# A nanobody at the strands and helices of a PqqD family protein

The target is a PqqD family protein from a Clostridiales bacterium: MKIKKGFVLRKVGGENIVVPVGEMSKSFHGMIKLNETGGFLWNFFLKEQSEEEAVAALLGEYEVSREEAERDVERFAEILRSNAFAE

The starting binder is a nanobody: DVQLVESGGGLVQPGGSLRLSCAASGRISSSDPMGWFRQAPGKAREFVVAIDGDGRIYDAVSLEGRFTISRDNAKNTVYLQINSLRPEDTAVYYCASLRASPHFAIMSAGNVEYWGQGTLVTVSS

Co-folded model of the target and the binder:
Amino acid sequence: MKIKKGFVLRKVGGENIVVPVGEMSKSFHGMIKLNETGGFLWNFFLKEQSEEEAVAALLGEYEVSREEAERDVERFAEILRSNAFAE
Amino acid sequence: DVQLVESGGGLVQPGGSLRLSCAASGRISSSDPMGWFRQAPGKAREFVVAIDGDGRIYDAVSLEGRFTISRDNAKNTVYLQINSLRPEDTAVYYCASLRASPHFAIMSAGNVEYWGQGTLVTVSS
Repeated sequence: MKIKKGFVLRKVGGENIVVPVGEMSKSFHGMIKLNETGGFLWNFFLKEQSEEEAVAALLGEYEVSREEAERDVERFAEILRSNAFAE
Repeated sequence: DVQLVESGGGLVQPGGSLRLSCAASGRISSSDPMGWFRQAPGKAREFVVAIDGDGRIYDAVSLEGRFTISRDNAKNTVYLQINSLRPEDTAVYYCASLRASPHFAIMSAGNVEYWGQGTLVTVSS
């Protein structure tokens, strides 16, 4: 899974905001804000990565159970796919 | 099955106000974000305002705070108060239920699980 080109992540006032750029700015008419772990996973998927690799990354960075990390990554990935943010 | 039913649309004069309601039926959790989108003739459907399960409000910066959302969880209803109406606010307004996520606040049409049928708001003298 890899996030499409056309998005940039910015920190504004302590929040992670994803901004569409280029052609994406013409097709995306909404708002994306990410919490800290959401920003972490977003940056992780800027390169081609598996969901299993993302789970391992969360476990290494945060105090979460494997079950929580698996659920978080699964939901994060589904949101990327359903919004067509991933390749 | 979830159904969202908007009401309260109509004809209003510039500078006026209007209150829209969206009644939800079926299983919508109070933790799911709900909001409003609109589509003017010939334009893409655009985000207006939403409220998440924690009560945080997300509004489009371009609307200058003229749109206020509130939620009554006991009635499974969200309301949209539209103030200082302008002709460019003429659109079909859609109630929407969005996918909740601990990581994202995505207020976009692509994150909508359930759409209402829409209610027309026309602003003209």

Residues are numbered sequentially along each chain, without an antibody numbering scheme. Every structure and outcome here is computed, and none is measured.

The nanobody's CDR3 loop pairs with the backbone of the target strand running from Met31 to Leu34. Its side chains reach a hydrophobic patch between that strand and the target helix bearing Phe76 and Ile79. CDR2 lies near target Glu15 and Lys33.

Each candidate is compared with the working design, the best so far. Replacements are always in the binder, and carry forward only when a candidate ranks better.

## The flanks of the site

What does Tyr58Arg + Ser108Leu do to the starting design?

Prediction: It ranks worse. Tyr58 in CDR2 rests against target Met31 and Lys33, while Ser108 in CDR3 touches target Phe28 and hydrogen bonds to Asn83. Leucine cannot make that side-chain bond, but the candidate has no reliable pose, so the cause stays open.

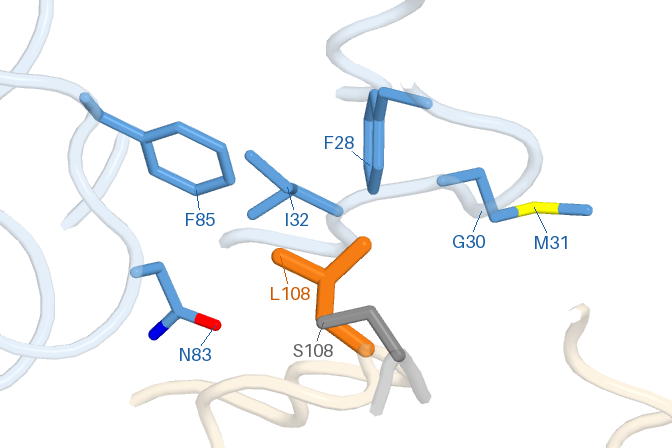
Ser108Leu near target Phe28 and Asn83, with the old side chain gray, the new one orange and target residues blue. These views use one predicted model apiece and draw its polar contacts as dashes; only those that persist from model to model count as bonds in the text.

How does Ala100Pro + Ser108Arg fare?

Prediction: The pair is expected to hurt. Ala100 makes a backbone hydrogen bond to target Arg75. Proline restricts the backbone and arginine needs far more room than serine, but the placement is too uncertain to blame either.

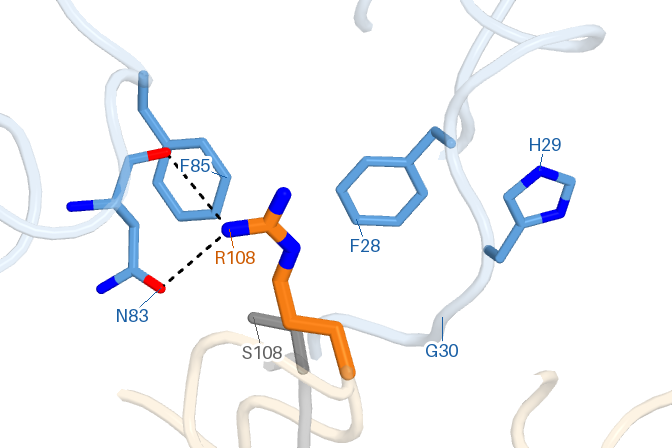
Ser108Arg near target Phe28, His29 and Asn83.

## CDR3 and CDR2 across the strand

What follows from Ser101Tyr + Ala105Val, both in CDR3?

Prediction: This ranks better and becomes the working design. Ser101 only grazes the target helix, whereas tyrosine packs against its Ile79. Val105 keeps the backbone bond to target Lys33 and adds packing there, and binder Asp52 gains a salt bridge to that lysine. Extra buried surface may explain the gain, though neither replacement can be credited alone.

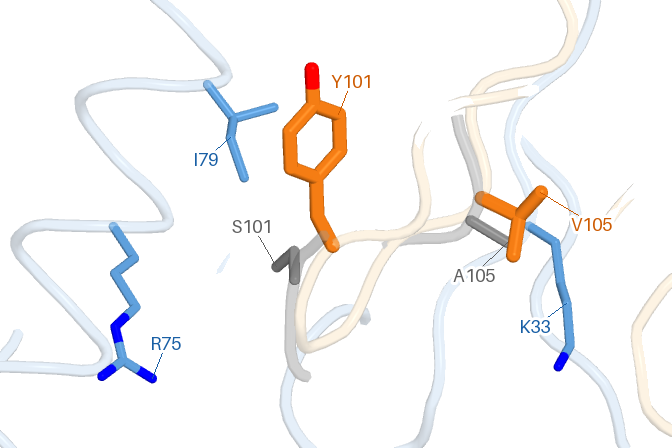
Ser101Tyr and Ala105Val with target Lys33, Arg75 and Ile79.

What about His103Gln + Met107Thr?

Prediction: It ranks far worse. His103 hydrogen bonds to target Asn35 and nestles against Thr37, Gly38 and Phe76. Met107 pairs with the target strand and covers Met31 through Lys33. Losing a ring and a long nonpolar side chain may undermine both anchors, and no dependable pose emerges.

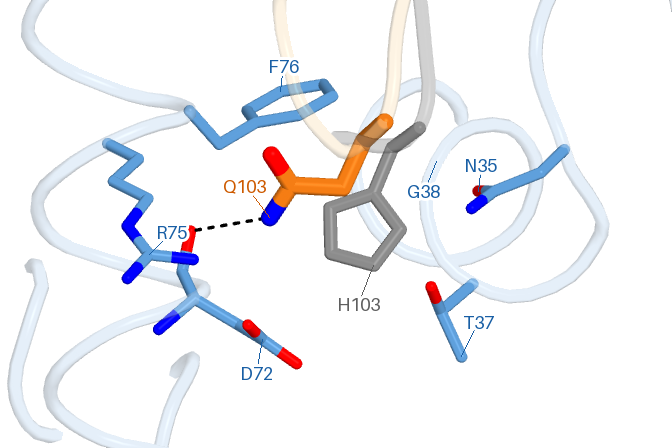
His103Gln among target Asn35, Thr37, Gly38 and Phe76.

Where does Tyr58Arg + Gly110Gln rank?

Prediction: Far worse, with the binder's position unresolved. In the working design, Tyr58 hydrogen bonds to target Glu15 and packs against Ile17 and Lys33, while Gly110 in CDR3 has no steady contact. Arginine would put positive charge beside that lysine, one possible cause.

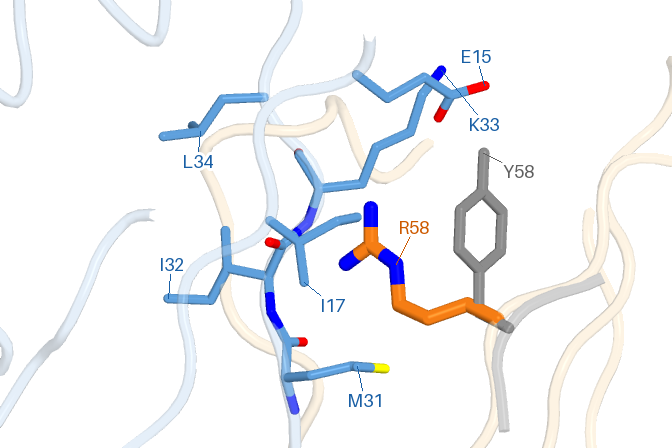
Tyr58Arg near target Glu15, Ile17 and Lys33, with the variant laid onto the earlier design's pose.

What happens with Asp52Lys + Tyr58Arg in CDR2?

Prediction: This is expected to hurt. The pose shifts and neither new residue holds a contact. The salt bridges from Asp52 to target Lys33 and from Arg56 to target Glu15 both disappear, perhaps because the added positive charge repels Lys33.

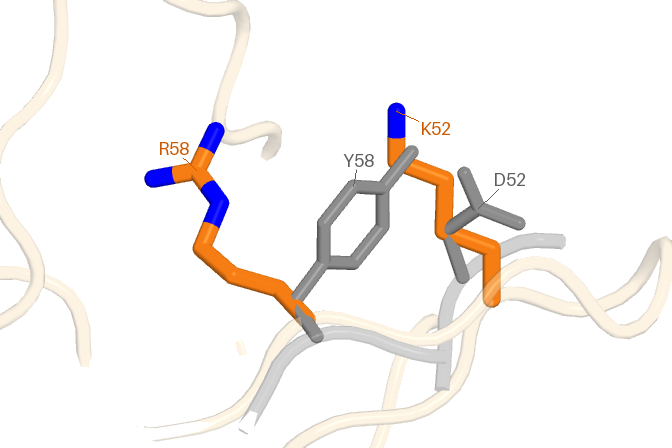
Asp52Lys and Tyr58Arg, with the old binder laid onto the new pose and no target residue close enough to draw.

How does Tyr101His compare?

Prediction: It ranks worse. Histidine still packs against target Ile79, and its neighbors even gain contacts, so the contacts do not explain the result. A smaller, more polar ring may cover isoleucine less well.

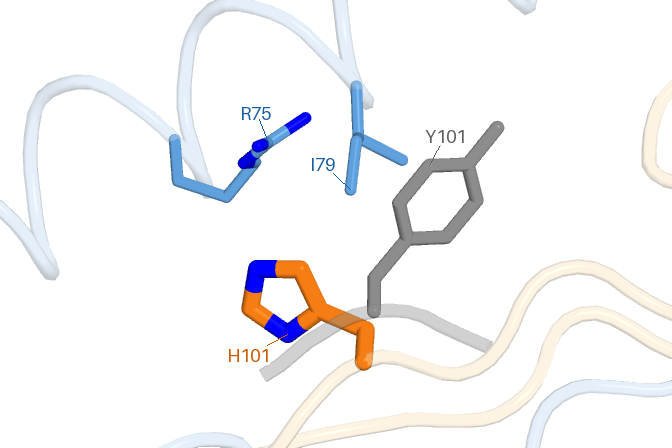
Tyr101His beside target Arg75 and Ile79.

What is the effect of Tyr58Leu + Val105Asp?

Prediction: The candidate ranks worse. Leu58 still touches target Lys33 but loses Glu15 and Ile17. Asp105 keeps the backbone bond to Lys33, yet gives up the packing and forms no salt bridge. An opposite charge nearby does not guarantee an ion pair.

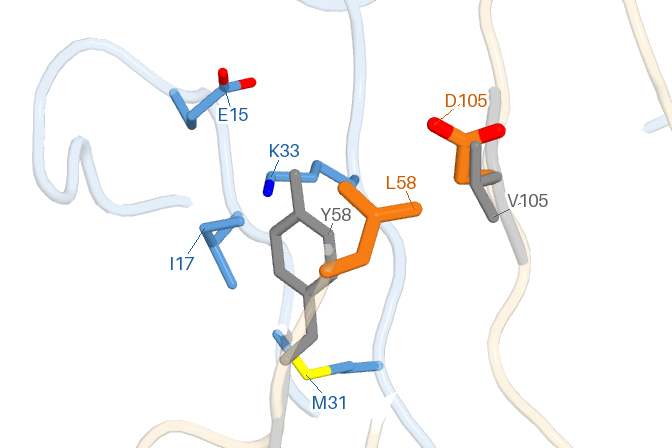
Tyr58Leu and Val105Asp with target Glu15, Ile17 and Lys33.

## The hydrophobic patch and its border

Position 104 points between the target's strand and helix. What does Phe104Ile do?

Prediction: It is expected to help, and is kept. Isoleucine retains target Ile32, Leu34, Phe76 and Ile79, though it no longer reaches Leu80. Its branched shape may fit more comfortably, and as a beta-branched residue it favors an extended backbone.

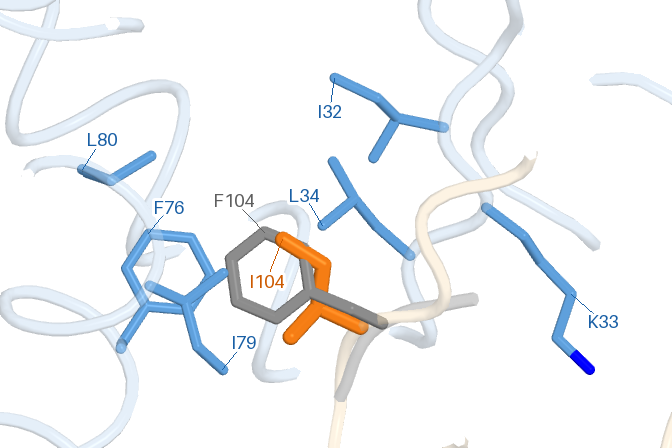
Phe104Ile among target Ile32, Leu34, Phe76, Ile79 and Leu80.

How does Gly110Ser fare?

Prediction: It ranks about the same and is not kept. Glycine has no steady contact, and serine merely brushes target Asn83, apparently too lightly to matter.

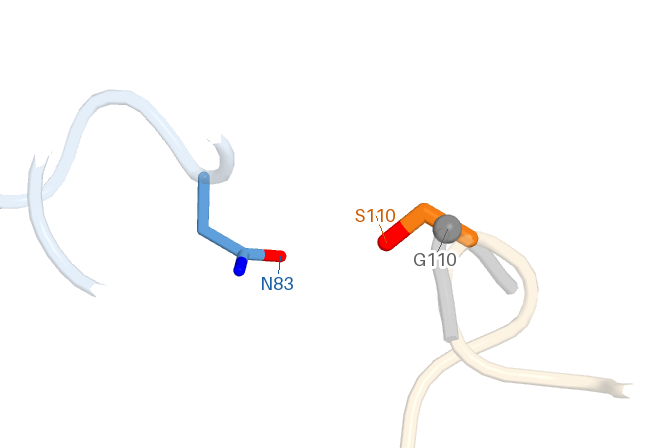
Gly110Ser beside target Asn83.

What comes of Ile106Glu?

Prediction: This ranks far worse. Ile106 packs against target Phe28, Asn83 and Phe85. Glutamate stays against both rings and hydrogen bonds to Asn83, but that bond probably cannot repay the cost of burying a charge.

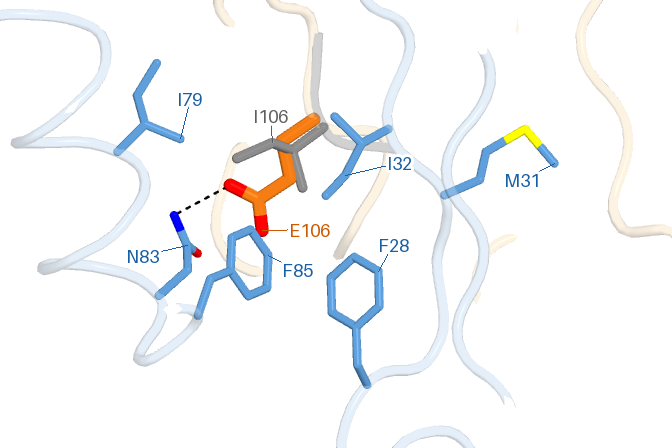
Ile106Glu among target Phe28, Asn83 and Phe85.

Where does Met107Tyr + Ser108Asn land?

Prediction: Level with the working design, which stays. Tyr107 keeps the backbone bond and packing at target Met31 but loses Lys33, while Asn108 touches target Phe28 as serine does. Gains elsewhere, including Ile106 against target Ile32, may offset the loss.

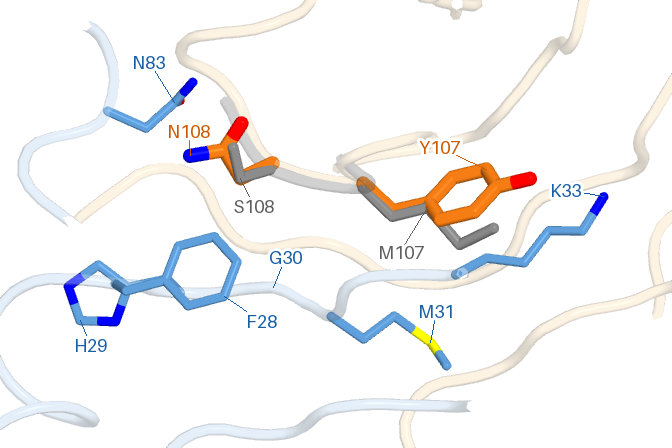
Met107Tyr and Ser108Asn with target Phe28, Met31 and Lys33.

What does Ile104Val + Val105Ala bring?

Prediction: The pair is expected to hurt. Val104 no longer reaches target Ile32, while Ala105 keeps both its backbone bond and its packing at target Lys33. An underfilled patch is plausible, although both side chains shrink together.

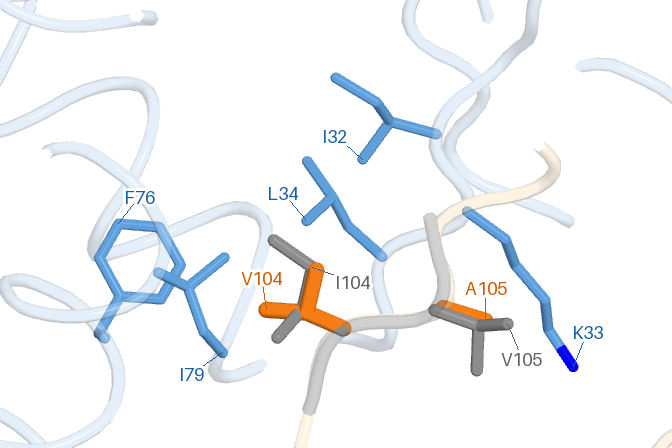
Ile104Val and Val105Ala with target Ile32, Lys33, Leu34 and Phe76.

How does Met107Phe + Ser108Gly rank?

Prediction: Better, so both carry forward. Phe107 preserves the backbone bond to target Met31 and the packing on Met31 and Lys33, while Gly108 nearly lets go of target Phe28. Binder Tyr58 gains contact with Met31 and a hydrogen bond to Lys33. The ring may cover the strand better, or glycine may ease the loop's turn.

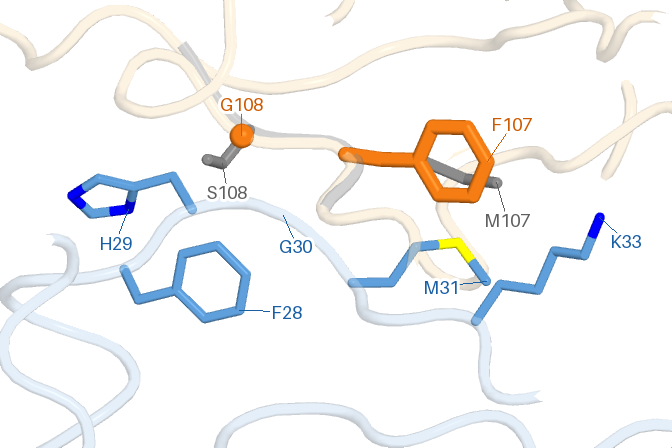
Met107Phe and Ser108Gly with target Phe28, Met31 and Lys33.

What about Asp59Leu + Ile106Leu?

Prediction: The ranking is essentially unchanged, and neither is kept. Position 59 in CDR2 only skims target Met31 either way. Leu106 loses target Ile32 and Ile79 but stays against Phe28, Asn83 and Phe85, suggesting some latitude in shape for a nonpolar residue.

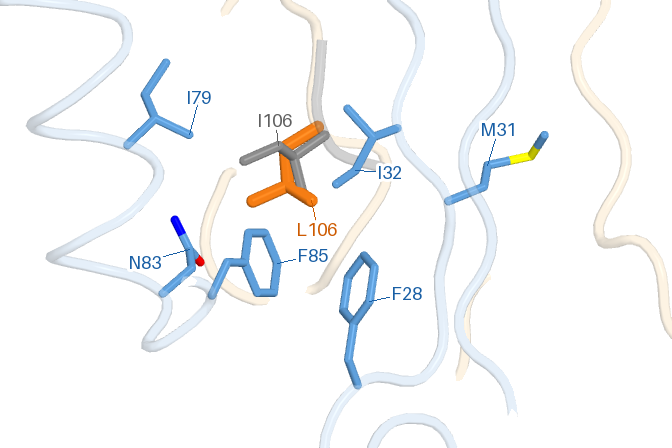
Ile106Leu among target Phe28, Ile32, Ile79 and Phe85.

## Around the rim

What follows from Ile57Thr + Gly110Ser?

Prediction: It ranks better and becomes the working design. Position 57 in CDR2 has no steady contact before or after. Ser110 now hydrogen bonds to target Asn83, and Tyr101 gains packing on target Arg75. Since Gly110Ser alone was neutral earlier, any benefit from it may depend on Thr57 or the altered loop.

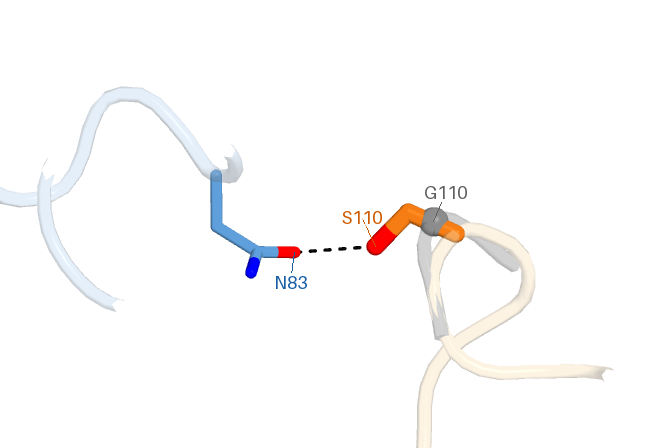
Gly110Ser next to target Asn83.

How does Pro33Phe + Glu113Arg compare?

Prediction: The pair is expected to help, and both stay. Binder Phe33 in CDR1 packs against target Lys33, which proline does not steadily reach, although Asp52 loses its salt bridge there. Position 113 in CDR3 remains out of contact. A ring on the lysine's hydrocarbon stem may help, but the charge reversal could also contribute.

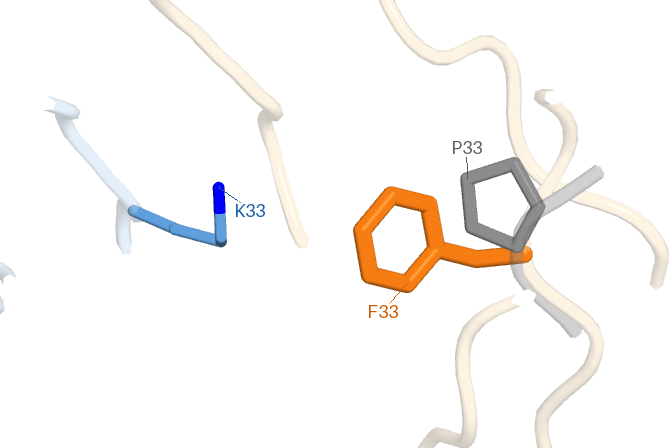
Binder replacement Pro33Phe beside target Lys33.

What does Arg56Tyr do in CDR2?

Prediction: It makes little difference and is set aside. The salt bridge to target Glu15 vanishes and tyrosine finds no steady partner, suggesting that this ion pair contributes little.

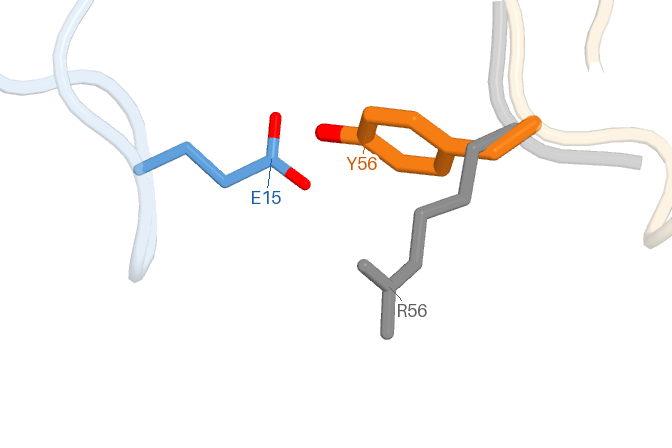
Arg56Tyr near target Glu15.

What is the effect of Tyr58Ser + His103Pro?

Prediction: It ranks worse. Ser58 hydrogen bonds to target Lys33 but gives up tyrosine's packing and its bond to Glu15. Pro103 keeps a backbone bond with target Asn35 but loses histidine's side-chain bonds to Asn35 and Asp72. Either loss could be responsible.

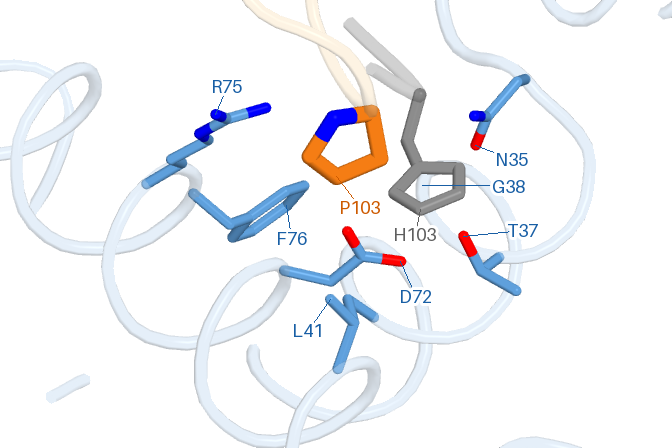
His103Pro among target Asn35, Gly38, Asp72 and Phe76.

## The whole interface

The best design carries Pro33Phe + Ile57Thr + Ser101Tyr + Phe104Ile + Ala105Val + Met107Phe + Ser108Gly + Gly110Ser + Glu113Arg. It ranks far better than the start, and its interface is predicted with confidence.

Its sequence is: DVQLVESGGGLVQPGGSLRLSCAASGRISSSDFMGWFRQAPGKAREFVVAIDGDGRTYDAVSLEGRFTISRDNAKNTVYLQINSLRPEDTAVYYCASLRAYPHIVIFGASNVRYWGQGTLVTVSS

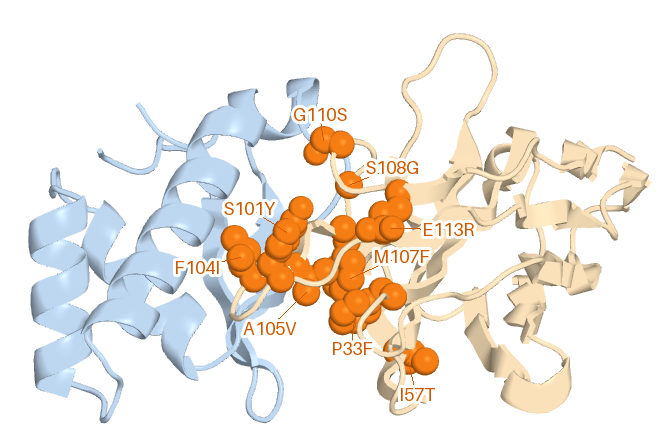
The final complex, with the target pale blue, the binder pale orange and side chains that differ from the start as orange spheres.

The predictions favor a CDR3 that pairs with the target backbone through binder positions 103, 105 and 107 while filling the adjoining hydrophobic patch. Isoleucine is preferred to phenylalanine at 104, position 106 suits a nonpolar residue such as isoleucine or leucine, and tyrosine outranks histidine at 101.

They also favor keeping binder Tyr58 and His103, which combine ring packing with hydrogen bonds. Every candidate replacing either ranks worse, though always alongside another change. Nonpolar cover over target Met31 and Lys33, from Phe33, Val105 and Phe107, and small residues at 108 and 110 are likewise supported only in combination.

Above all, the predictions argue against burying a charge at 106. More tentatively, they disfavor positive charge near target Lys33, long side chains at 108, and trimming the residues that fill the patch.